# Tuning a nanobody against an ancillary SecYEG translocon subunit

The target was an ancillary subunit of the SecYEG translocon from Pseudomonadota, possibly a single domain of the full protein. Its binding site was mostly helical and combined aromatic and aliphatic side chains with several polar and charged ones.

Target sequence: MNEYETEEQQVAALKKWWKENSSTLIIGLLIGVSALYGWRYYAEQNNVHAVQASDLYMQIAQSVTLQTIDDKTLDINNKLINDYSDTPYAALSSLALAKYEYEKNNIENAAAQLELAIKHANEDTVKQIARLRLIRIYIEQKKYTEAETILNSEHDSAYDAQFAELKGDVYSAQGNLAQARVAYDEAIKLQGFSASKWLKLKRQNLGA

Starting nanobody: EVQLVESGGGLVQAGGSLRLSCVASGIGANLFFMAWYRQPPGNERDWVATILGGGTSYADSVKGRFTVSRDNAKNTLYLQMNSLEPEDTATYYCWDALEFIWGQGTLVTVSS

Predicted starting complex, target first:
Amino acid sequence: MNEYETEEQQVAALKKWWKENSSTLIIGLLIGVSALYGWRYYAEQNNVHAVQASDLYMQIAQSVTLQTIDDKTLDINNKLINDYSDTPYAALSSLALAKYEYEKNNIENAAAQLELAIKHANEDTVKQIARLRLIRIYIEQKKYTEAETILNSEHDSAYDAQFAELKGDVYSAQGNLAQARVAYDEAIKLQGFSASKWLKLKRQNLGA
Amino acid sequence: EVQLVESGGGLVQAGGSLRLSCVASGIGANLFFMAWYRQPPGNERDWVATILGGGTSYADSVKGRFTVSRDNAKNTLYLQMNSLEPEDTATYYCWDALEFIWGQGTLVTVSS
């Protein structure tokens, strides 16, 4: 078969193929377009969800800063916890309220908010921040067993220096000065040039 | 207590670059939720950039020119400022959105 099709035969073959396949091609295109729009709609809803959580958190942050916590603020916090716990802002709101409660000398309420932040944290950074703050409250309350329980938990090596400093704080508060010196020296070594003057002062106050 | 110290400000020619640093220190110090603000002379503080977890956002006036980043090992927040314009002249502040604490600020002057 060495005959070449004429231009008319080529056009006719194309028209026949299009007629026989156009329904399938159109249906496939509609499915593909619908899937793309469905995915785009889903992505836009997730973005709006995160923006709404951010706006609610900023209202919490403002109320904490101004010391104006009221029923509206508590309703916003409940909304973040119930409807936005998949965002970081739910746990962050609990951290902000813990700061408020601590500043009001409501130490037990501050601890409860920090435990709530740990429970709802969906990123390890927020969980560890809440843990570090809770340890400080436990030391203040002389709850050294509770503090040590958190201090002995696993954590990312990025927190080694802060955990070492808090170990020093626990040992110092217990009067275990030799162990406090070792823990503070470890914290200073791990922080290097970034070691705070406060950490160095706490170590210095223990002597040799 | 968390403390923030900015550095890296100075005088730079228009079109130049500067990198600002903000070192966070103290127990509980972290860079999870941080922002840069700036206060032009005689004006209010304006938002510049935010970093929250792995996400960043920027004011329209600085998009494409400024980049916020952090080094968690050093507890240092950075603002890389490129293609500086005289309108970028301001005191730049870092803000900790978890502790509600401001740094002392670092002055950036952009001359033509």

All structures, and all gains, losses and ties described here, were computed rather than measured. Residues were numbered sequentially along each chain, without an antibody numbering scheme. Each mutant was made from, and compared with, the best design so far, called the reference.

## 1. I27K, A97I and L98W

Under I27K, A97I and L98W, the predicted interface became weaker. In the reference, binder Ile27 in CDR1 lay against target Arg136, Glu165 and Leu166. In CDR3, the Ala97 backbone hydrogen-bonded to target Tyr57, and Leu98 touched target Leu92. The mutant could not be placed reliably, so added charge and added bulk both remained possible causes.

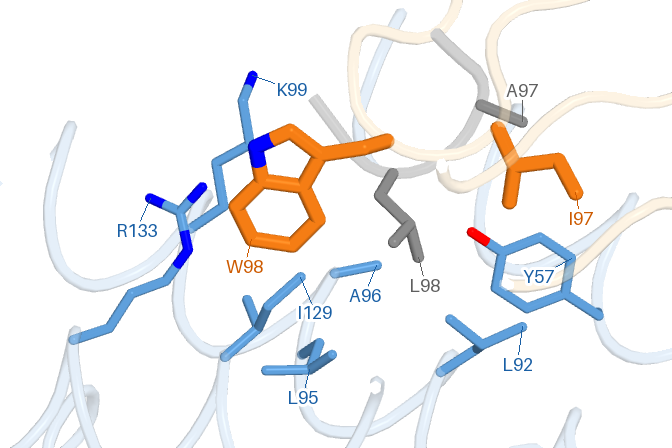
L98W and A97I near target Tyr57, Leu92 and Arg133, with old side chains gray, new ones orange and target residues blue. Throughout, dashed lines are the polar contacts of just the one model drawn; only those that persist from model to model count as bonds in the text.

## 2. F33K, G53Q and E99Y

The combination of F33K, G53Q and E99Y impaired modelled binding. Binder Phe33 in CDR1 had rested on target Tyr57, Tyr89 and Leu92, while Gly53 in CDR2 grazed target Glu123. Binder Glu99 in CDR3 had formed a salt bridge with target Arg133. No dependable pose emerged, plausibly because a charge now faced a hydrophobic patch and the acid needed for the bridge was gone.

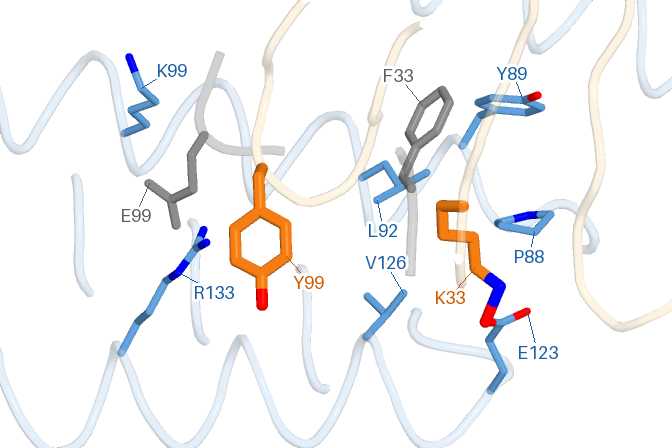
F33K and E99Y near target Tyr89, Leu92 and Arg133.

## 3. A29V, N30D and F100Y

Versus the reference, the A29V, N30D and F100Y mutant was predicted to bind worse. In CDR1, Ala29 had brushed target Gln162 and Asn30 had lain against target Ile129. Binder Phe100 in CDR3 had occupied a patch formed by target Ala61, Val64, Ala96 and Lys99. A new carboxylate or hydroxyl could have been costly beside nonpolar surfaces, but the mutant's position was too uncertain to tell.

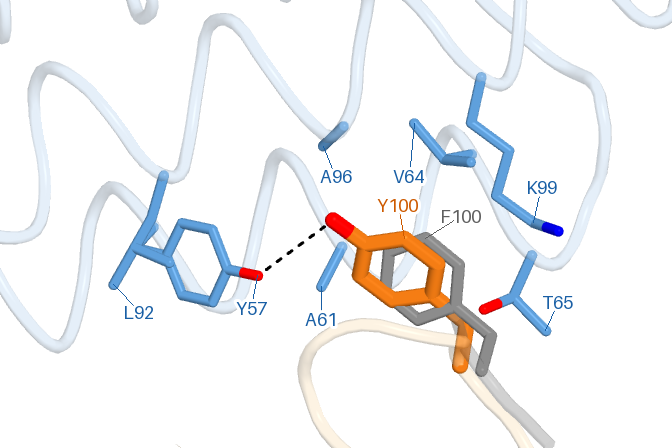
F100Y near target Ala61, Val64, Ala96 and Lys99.

## 4. F100Q

In silico, F100Q lowered affinity for the target. This single change put an amide where the binder's ring had met target Ala61, Val64, Ala96 and Lys99, and left no convincing pose. The patch probably needed a hydrophobic partner, since its small aliphatic side chains could not replace the hydrogen bonds that glutamine makes with water.

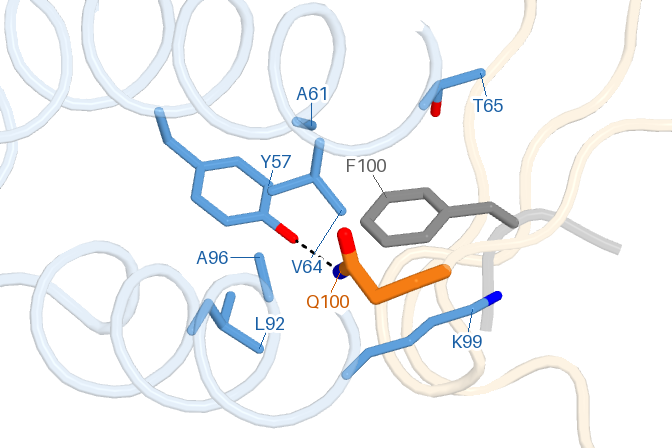
F100Q near target Ala61, Val64, Ala96 and Lys99.

## 5. G28A, F33Q and L52N

With G28A, F33Q and L52N, the computed interface weakened. Binder Gly28 had only skimmed target Gln162, but Phe33 and the CDR2 residue Leu52 had both covered target Tyr89. Two hydrophobic partners of that ring thus became amides at once. The mutant had no reliable placement, and the changes could not be weighed separately.

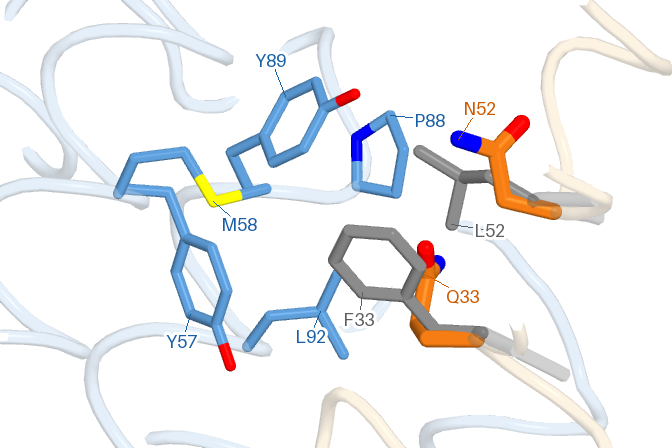
F33Q and L52N near target Tyr57, Tyr89 and Leu92, with the mutant laid onto the reference pose.

## 6. F33Q

F33Q alone impaired predicted binding, again without a trustworthy pose. Losing the binder ring that lay against target Tyr57, Tyr89 and Leu92 was therefore harmful even with Leu52 intact. These residues presented a broad, largely nonpolar surface, which a flexible polar side chain was presumably ill suited to cover.

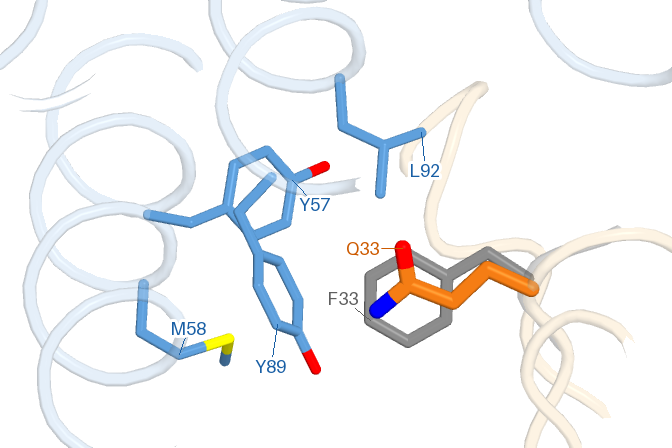
F33Q near target Tyr57, Tyr89 and Leu92.

## 7. F32I, L98F and F100L

The mutant carrying F32I, L98F and F100L was expected to bind worse than the reference. Binder Phe32 in CDR1 had contacted target Leu92, Glu123, Thr125 and Val126. Binder Leu98 had shared that leucine, and Phe100 had covered the patch around target Val64. Every replacement was hydrophobic, yet the pose became uncertain, suggesting that shape mattered too. No single change could be blamed.

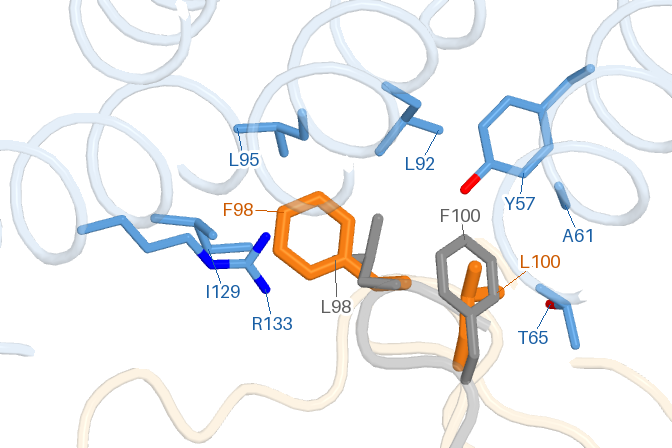
F100L and L98F near target Ala61, Leu92 and Ile129, with the mutant laid onto the reference pose.

## 8. A97G

In silico, A97G raised affinity by a large margin. The backbone hydrogen bond from this CDR3 position to target Tyr57 survived, and the nanobody shifted on the site. Binder Phe100 gained contact with target Tyr57, while Leu98 drew away from target Leu92. Removing the methyl group may have given the loop the room or flexibility to settle more favorably. A97G was carried forward in the new reference.

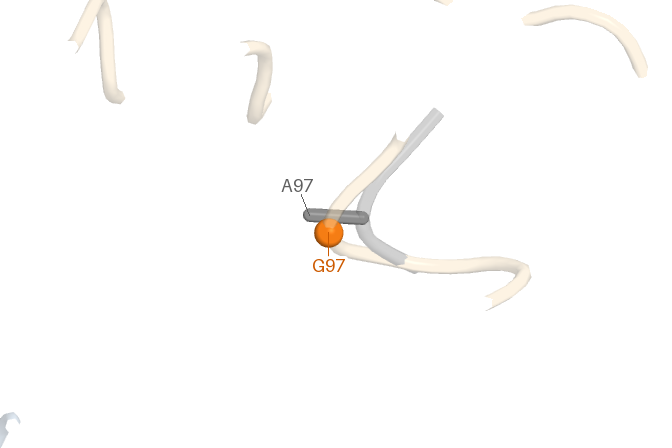
A97G, with no target residue close enough to be drawn.

## 9. F33V, G97I and E99G

Under F33V, G97I and E99G, the modelled interface became weaker. Binder Val33 only grazed the target, giving up the ring's packing on target Tyr57, Tyr89 and Leu92. Gly99 lost the salt bridges that Glu99 made in this reference with target Lys99 and Arg133. Binder Ile97 kept the backbone hydrogen bond and also leaned on target Tyr57.

The pose shifted, bringing binder framework residues Tyr37, Trp47 and Asp60 to target Met58, Val51 and Asn47, respectively. These gains apparently did not offset the losses, which included binder Leu52 leaving target Tyr89.

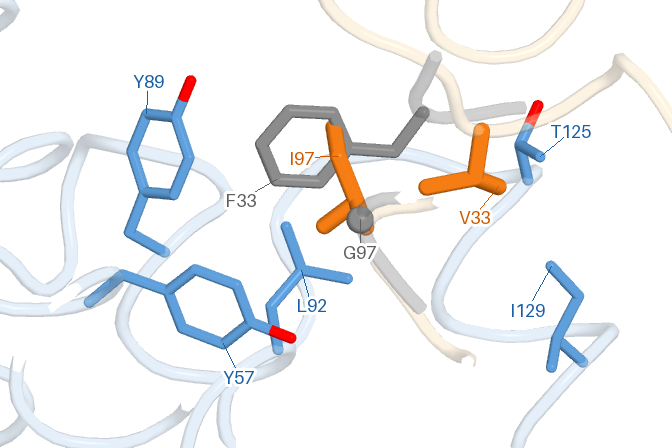
F33V and G97I near target Tyr57, Tyr89 and Leu92.

## 10. G53H

G53H severely impaired predicted binding. Binder Gly53 had lain just within reach of target Glu123, whereas histidine found no lasting partner and the nanobody moved. The ring may have been hard to accommodate in CDR2, or the loop may have relied on glycine's flexibility. The contacts alone did not explain so large a loss.

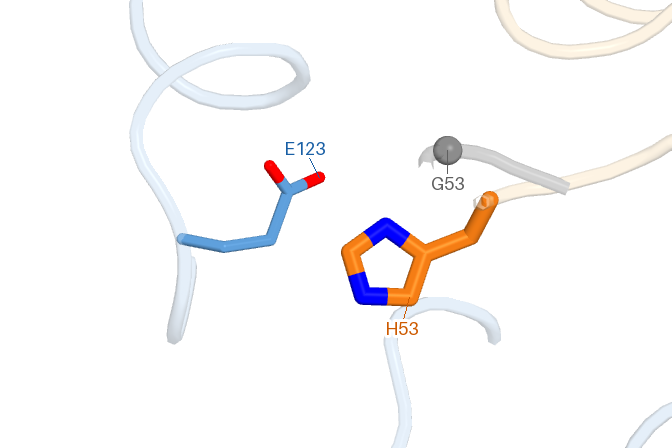
G53H near target Glu123.

## 11. F32Q and G53N

Versus the reference, F32Q with G53N gave poorer computed binding. Binder Phe32 had spanned target Glu123, Thr125, Val126 and Ile129, but glutamine retained only Thr125. Binder Asn53 hydrogen-bonded to target Glu123 and Thr125, and Trp95 reached target Ala61. New hydrogen bonds thus did not ensure a gain, perhaps because exposed polar groups were already well served by water. Neither change was isolated.

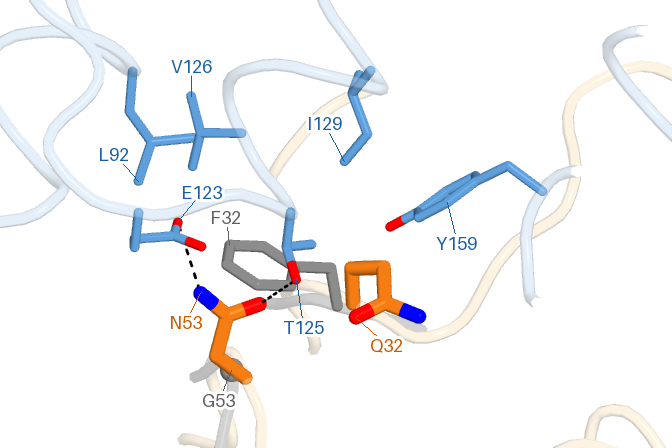
F32Q and G53N near target Glu123, Thr125, Val126 and Ile129.

## 12. F33Y and L98F

In silico, F33Y with L98F left affinity about the same. Binder Tyr33 preserved the packing on target Tyr57, Tyr89 and Leu92, consistent with an aromatic ring being the useful feature. Phe98 pressed against target Leu92, Leu95, Ile129 and Arg133, which leucine had only brushed. Binder Phe32 gained target Leu92, while Phe100 lost target Lys99. The fuller packing brought no net benefit, and the reference was kept.

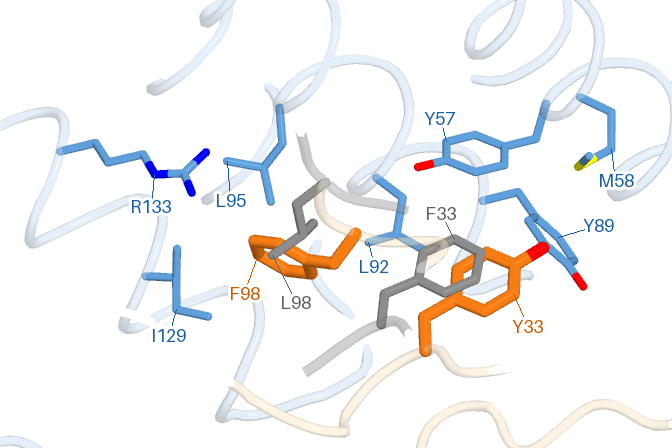
L98F and F33Y near target Tyr57, Tyr89, Leu92, Leu95 and Ile129.

## 13. G97P

Under G97P, the predicted interface became much weaker. Binder Gly97 had hydrogen-bonded through its backbone to target Tyr57, but the mutant had no credible pose. Proline adds bulk and restricts backbone rotation, and either property could have disturbed CDR3 among these particular neighbors.

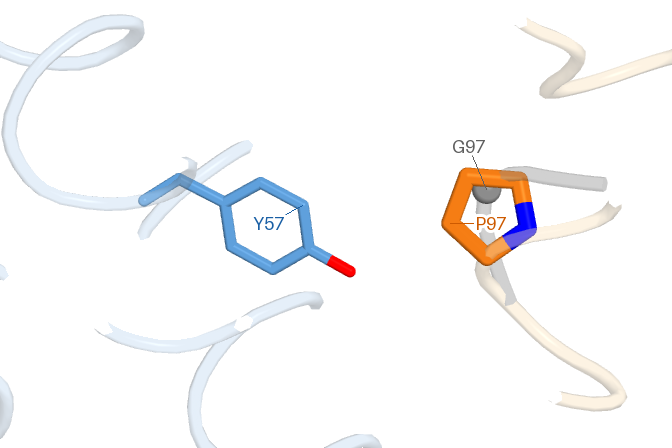
G97P near target Tyr57.

## 14. F32Y, G97P and F100I

Together, F32Y, G97P and F100I left modelled binding essentially unmoved. In a shifted pose, binder Pro97 kept the backbone hydrogen bond to target Tyr57 and nestled against it and Leu92. Ile100 held target Ala61, Val64, Ala96 and Lys99 but released Tyr57, while binder Tyr32 retained only target Thr125. Binder Tyr37 and Trp95 gained target Met58 and Ala61, respectively, and Leu52 left target Tyr89.

The cost of proline therefore depended on context. A smaller residue at binder position 100 may have made room, although F32Y could also have contributed. The reference stayed in place.

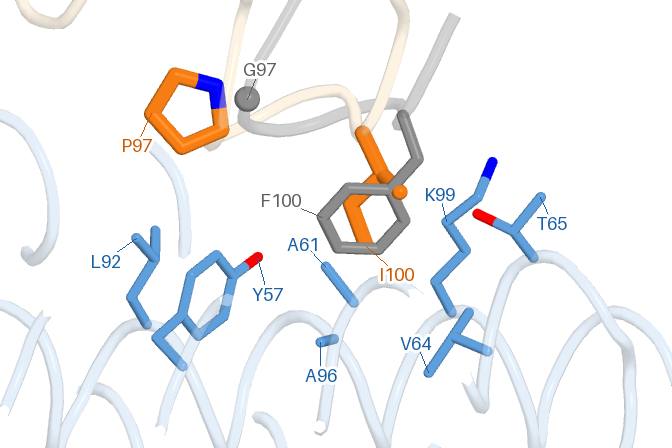
F100I and G97P near target Tyr57, Ala61, Val64 and Leu92.

## 15. F32W

Compared with the reference, F32W was predicted to bind worse. Binder Trp32 kept target Glu123, Thr125 and Val126, and exchanged Ile129 for Leu92. These similar contacts offered no clear explanation, but enlarging the ring on this partly polar surface evidently did not help.

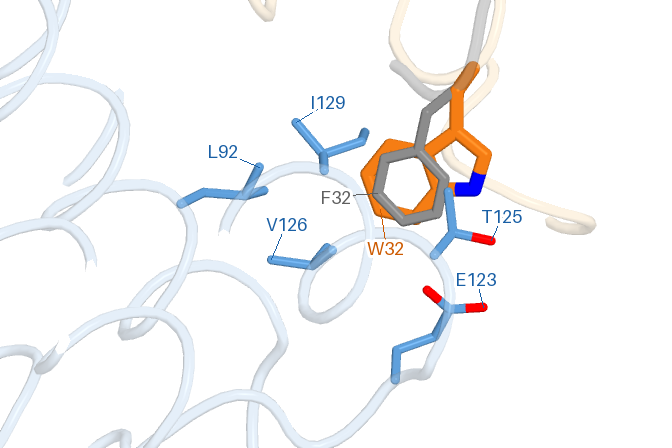
F32W near target Leu92, Glu123, Thr125, Val126 and Ile129.

## 16. F32S and G55S

In silico, F32S with G55S raised affinity. Binder Ser32 merely skimmed target Thr125 and Ile129, giving up the ring's packing, and position 55 in CDR2 had no persistent target contact before or after. Elsewhere, binder Tyr37 gained target Met58 and Trp95 gained target Tyr57 and Ala61, while Leu52 lost target Tyr89.

The benefit may have been indirect, through altered seating or CDR2 conformation, and could not be assigned to either serine. Both changes entered the new reference.

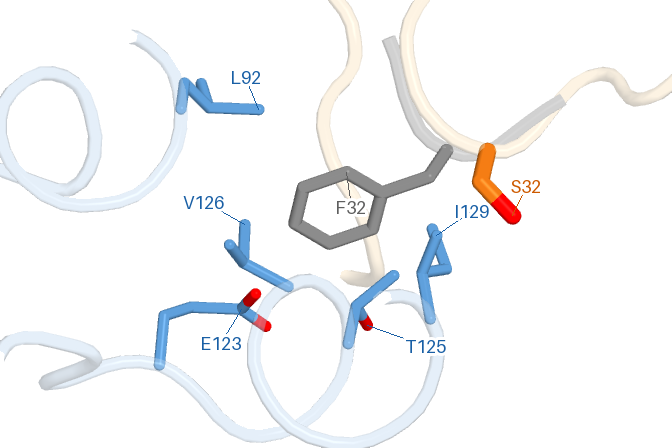
F32S near target Glu123, Thr125, Val126 and Ile129.

## 17. S32F, L98I and F100L

Under S32F, L98I and F100L, the predicted interface became stronger. Restored binder Phe32 lay against target Glu123, Thr125 and Val126, and Ile98 packed against target Leu92, which leucine had only grazed. Binder Leu100 kept target Ala61, Val64, Ala96 and Lys99 but released Tyr57. Binder Leu52 regained target Tyr89, whereas Tyr37 left target Met58, Trp95 left target Tyr57, and Glu99 lost its bridge to target Lys99.

F100L had also appeared in the unfavorable seventh mutant, so its value probably depended on its neighbors. All three changes were kept, with the credit belonging to the set.

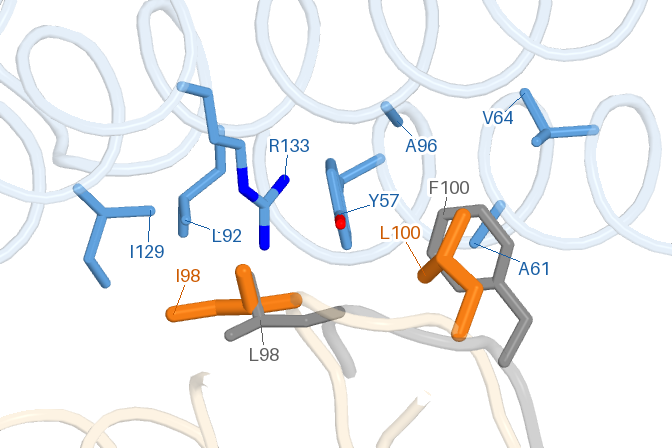
F100L and L98I near target Ala61, Val64, Leu92 and Ala96.

## The resulting design

The last mutant was the best overall, differing from the start by G55S, A97G, L98I and F100L. It was predicted to bind far better than the starting nanobody, with a confidently modelled interface.

Final nanobody: EVQLVESGGGLVQAGGSLRLSCVASGIGANLFFMAWYRQPPGNERDWVATILGGSTSYADSVKGRFTVSRDNAKNTLYLQMNSLEPEDTATYYCWDGIELIWGQGTLVTVSS

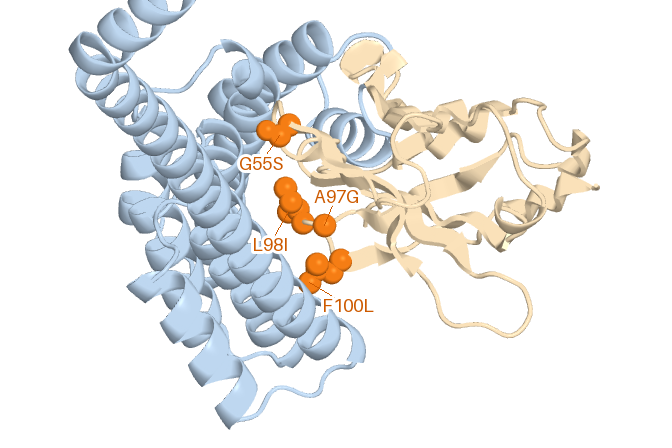
The final complex, with the target pale blue, the binder pale orange and side chains that differ from the start shown as orange spheres.

## What the target wanted from a binder

The predictions favored hydrophobic coverage of the target's helices. Binder position 33 suited an aromatic ring against target Tyr57, Tyr89 and Leu92, supported by binder Leu52 on target Pro88 and Tyr89. Position 100 suited a nonpolar side chain, not necessarily aromatic, against target Ala61, Val64, Ala96 and Lys99. Binder Ile98 covered target Leu92, and Trp95 covered target Met58 and Ala61.

Glycine at binder position 97, with its backbone hydrogen bond to target Tyr57, gave the clearest predicted gain from a single change. Binder Glu99 bridged to target Arg133 and seemed worth retaining, although it was never changed alone. Position 32 was more context-dependent: phenylalanine served in the final design, but serine also appeared in an improved mutant.

The predictions argued against glutamine at binder positions 33 and 100, tryptophan at 32, histidine at 53, and proline at 97 without accompanying changes. Overall, they favored well-matched side chains over added bulk or extra contacts alone.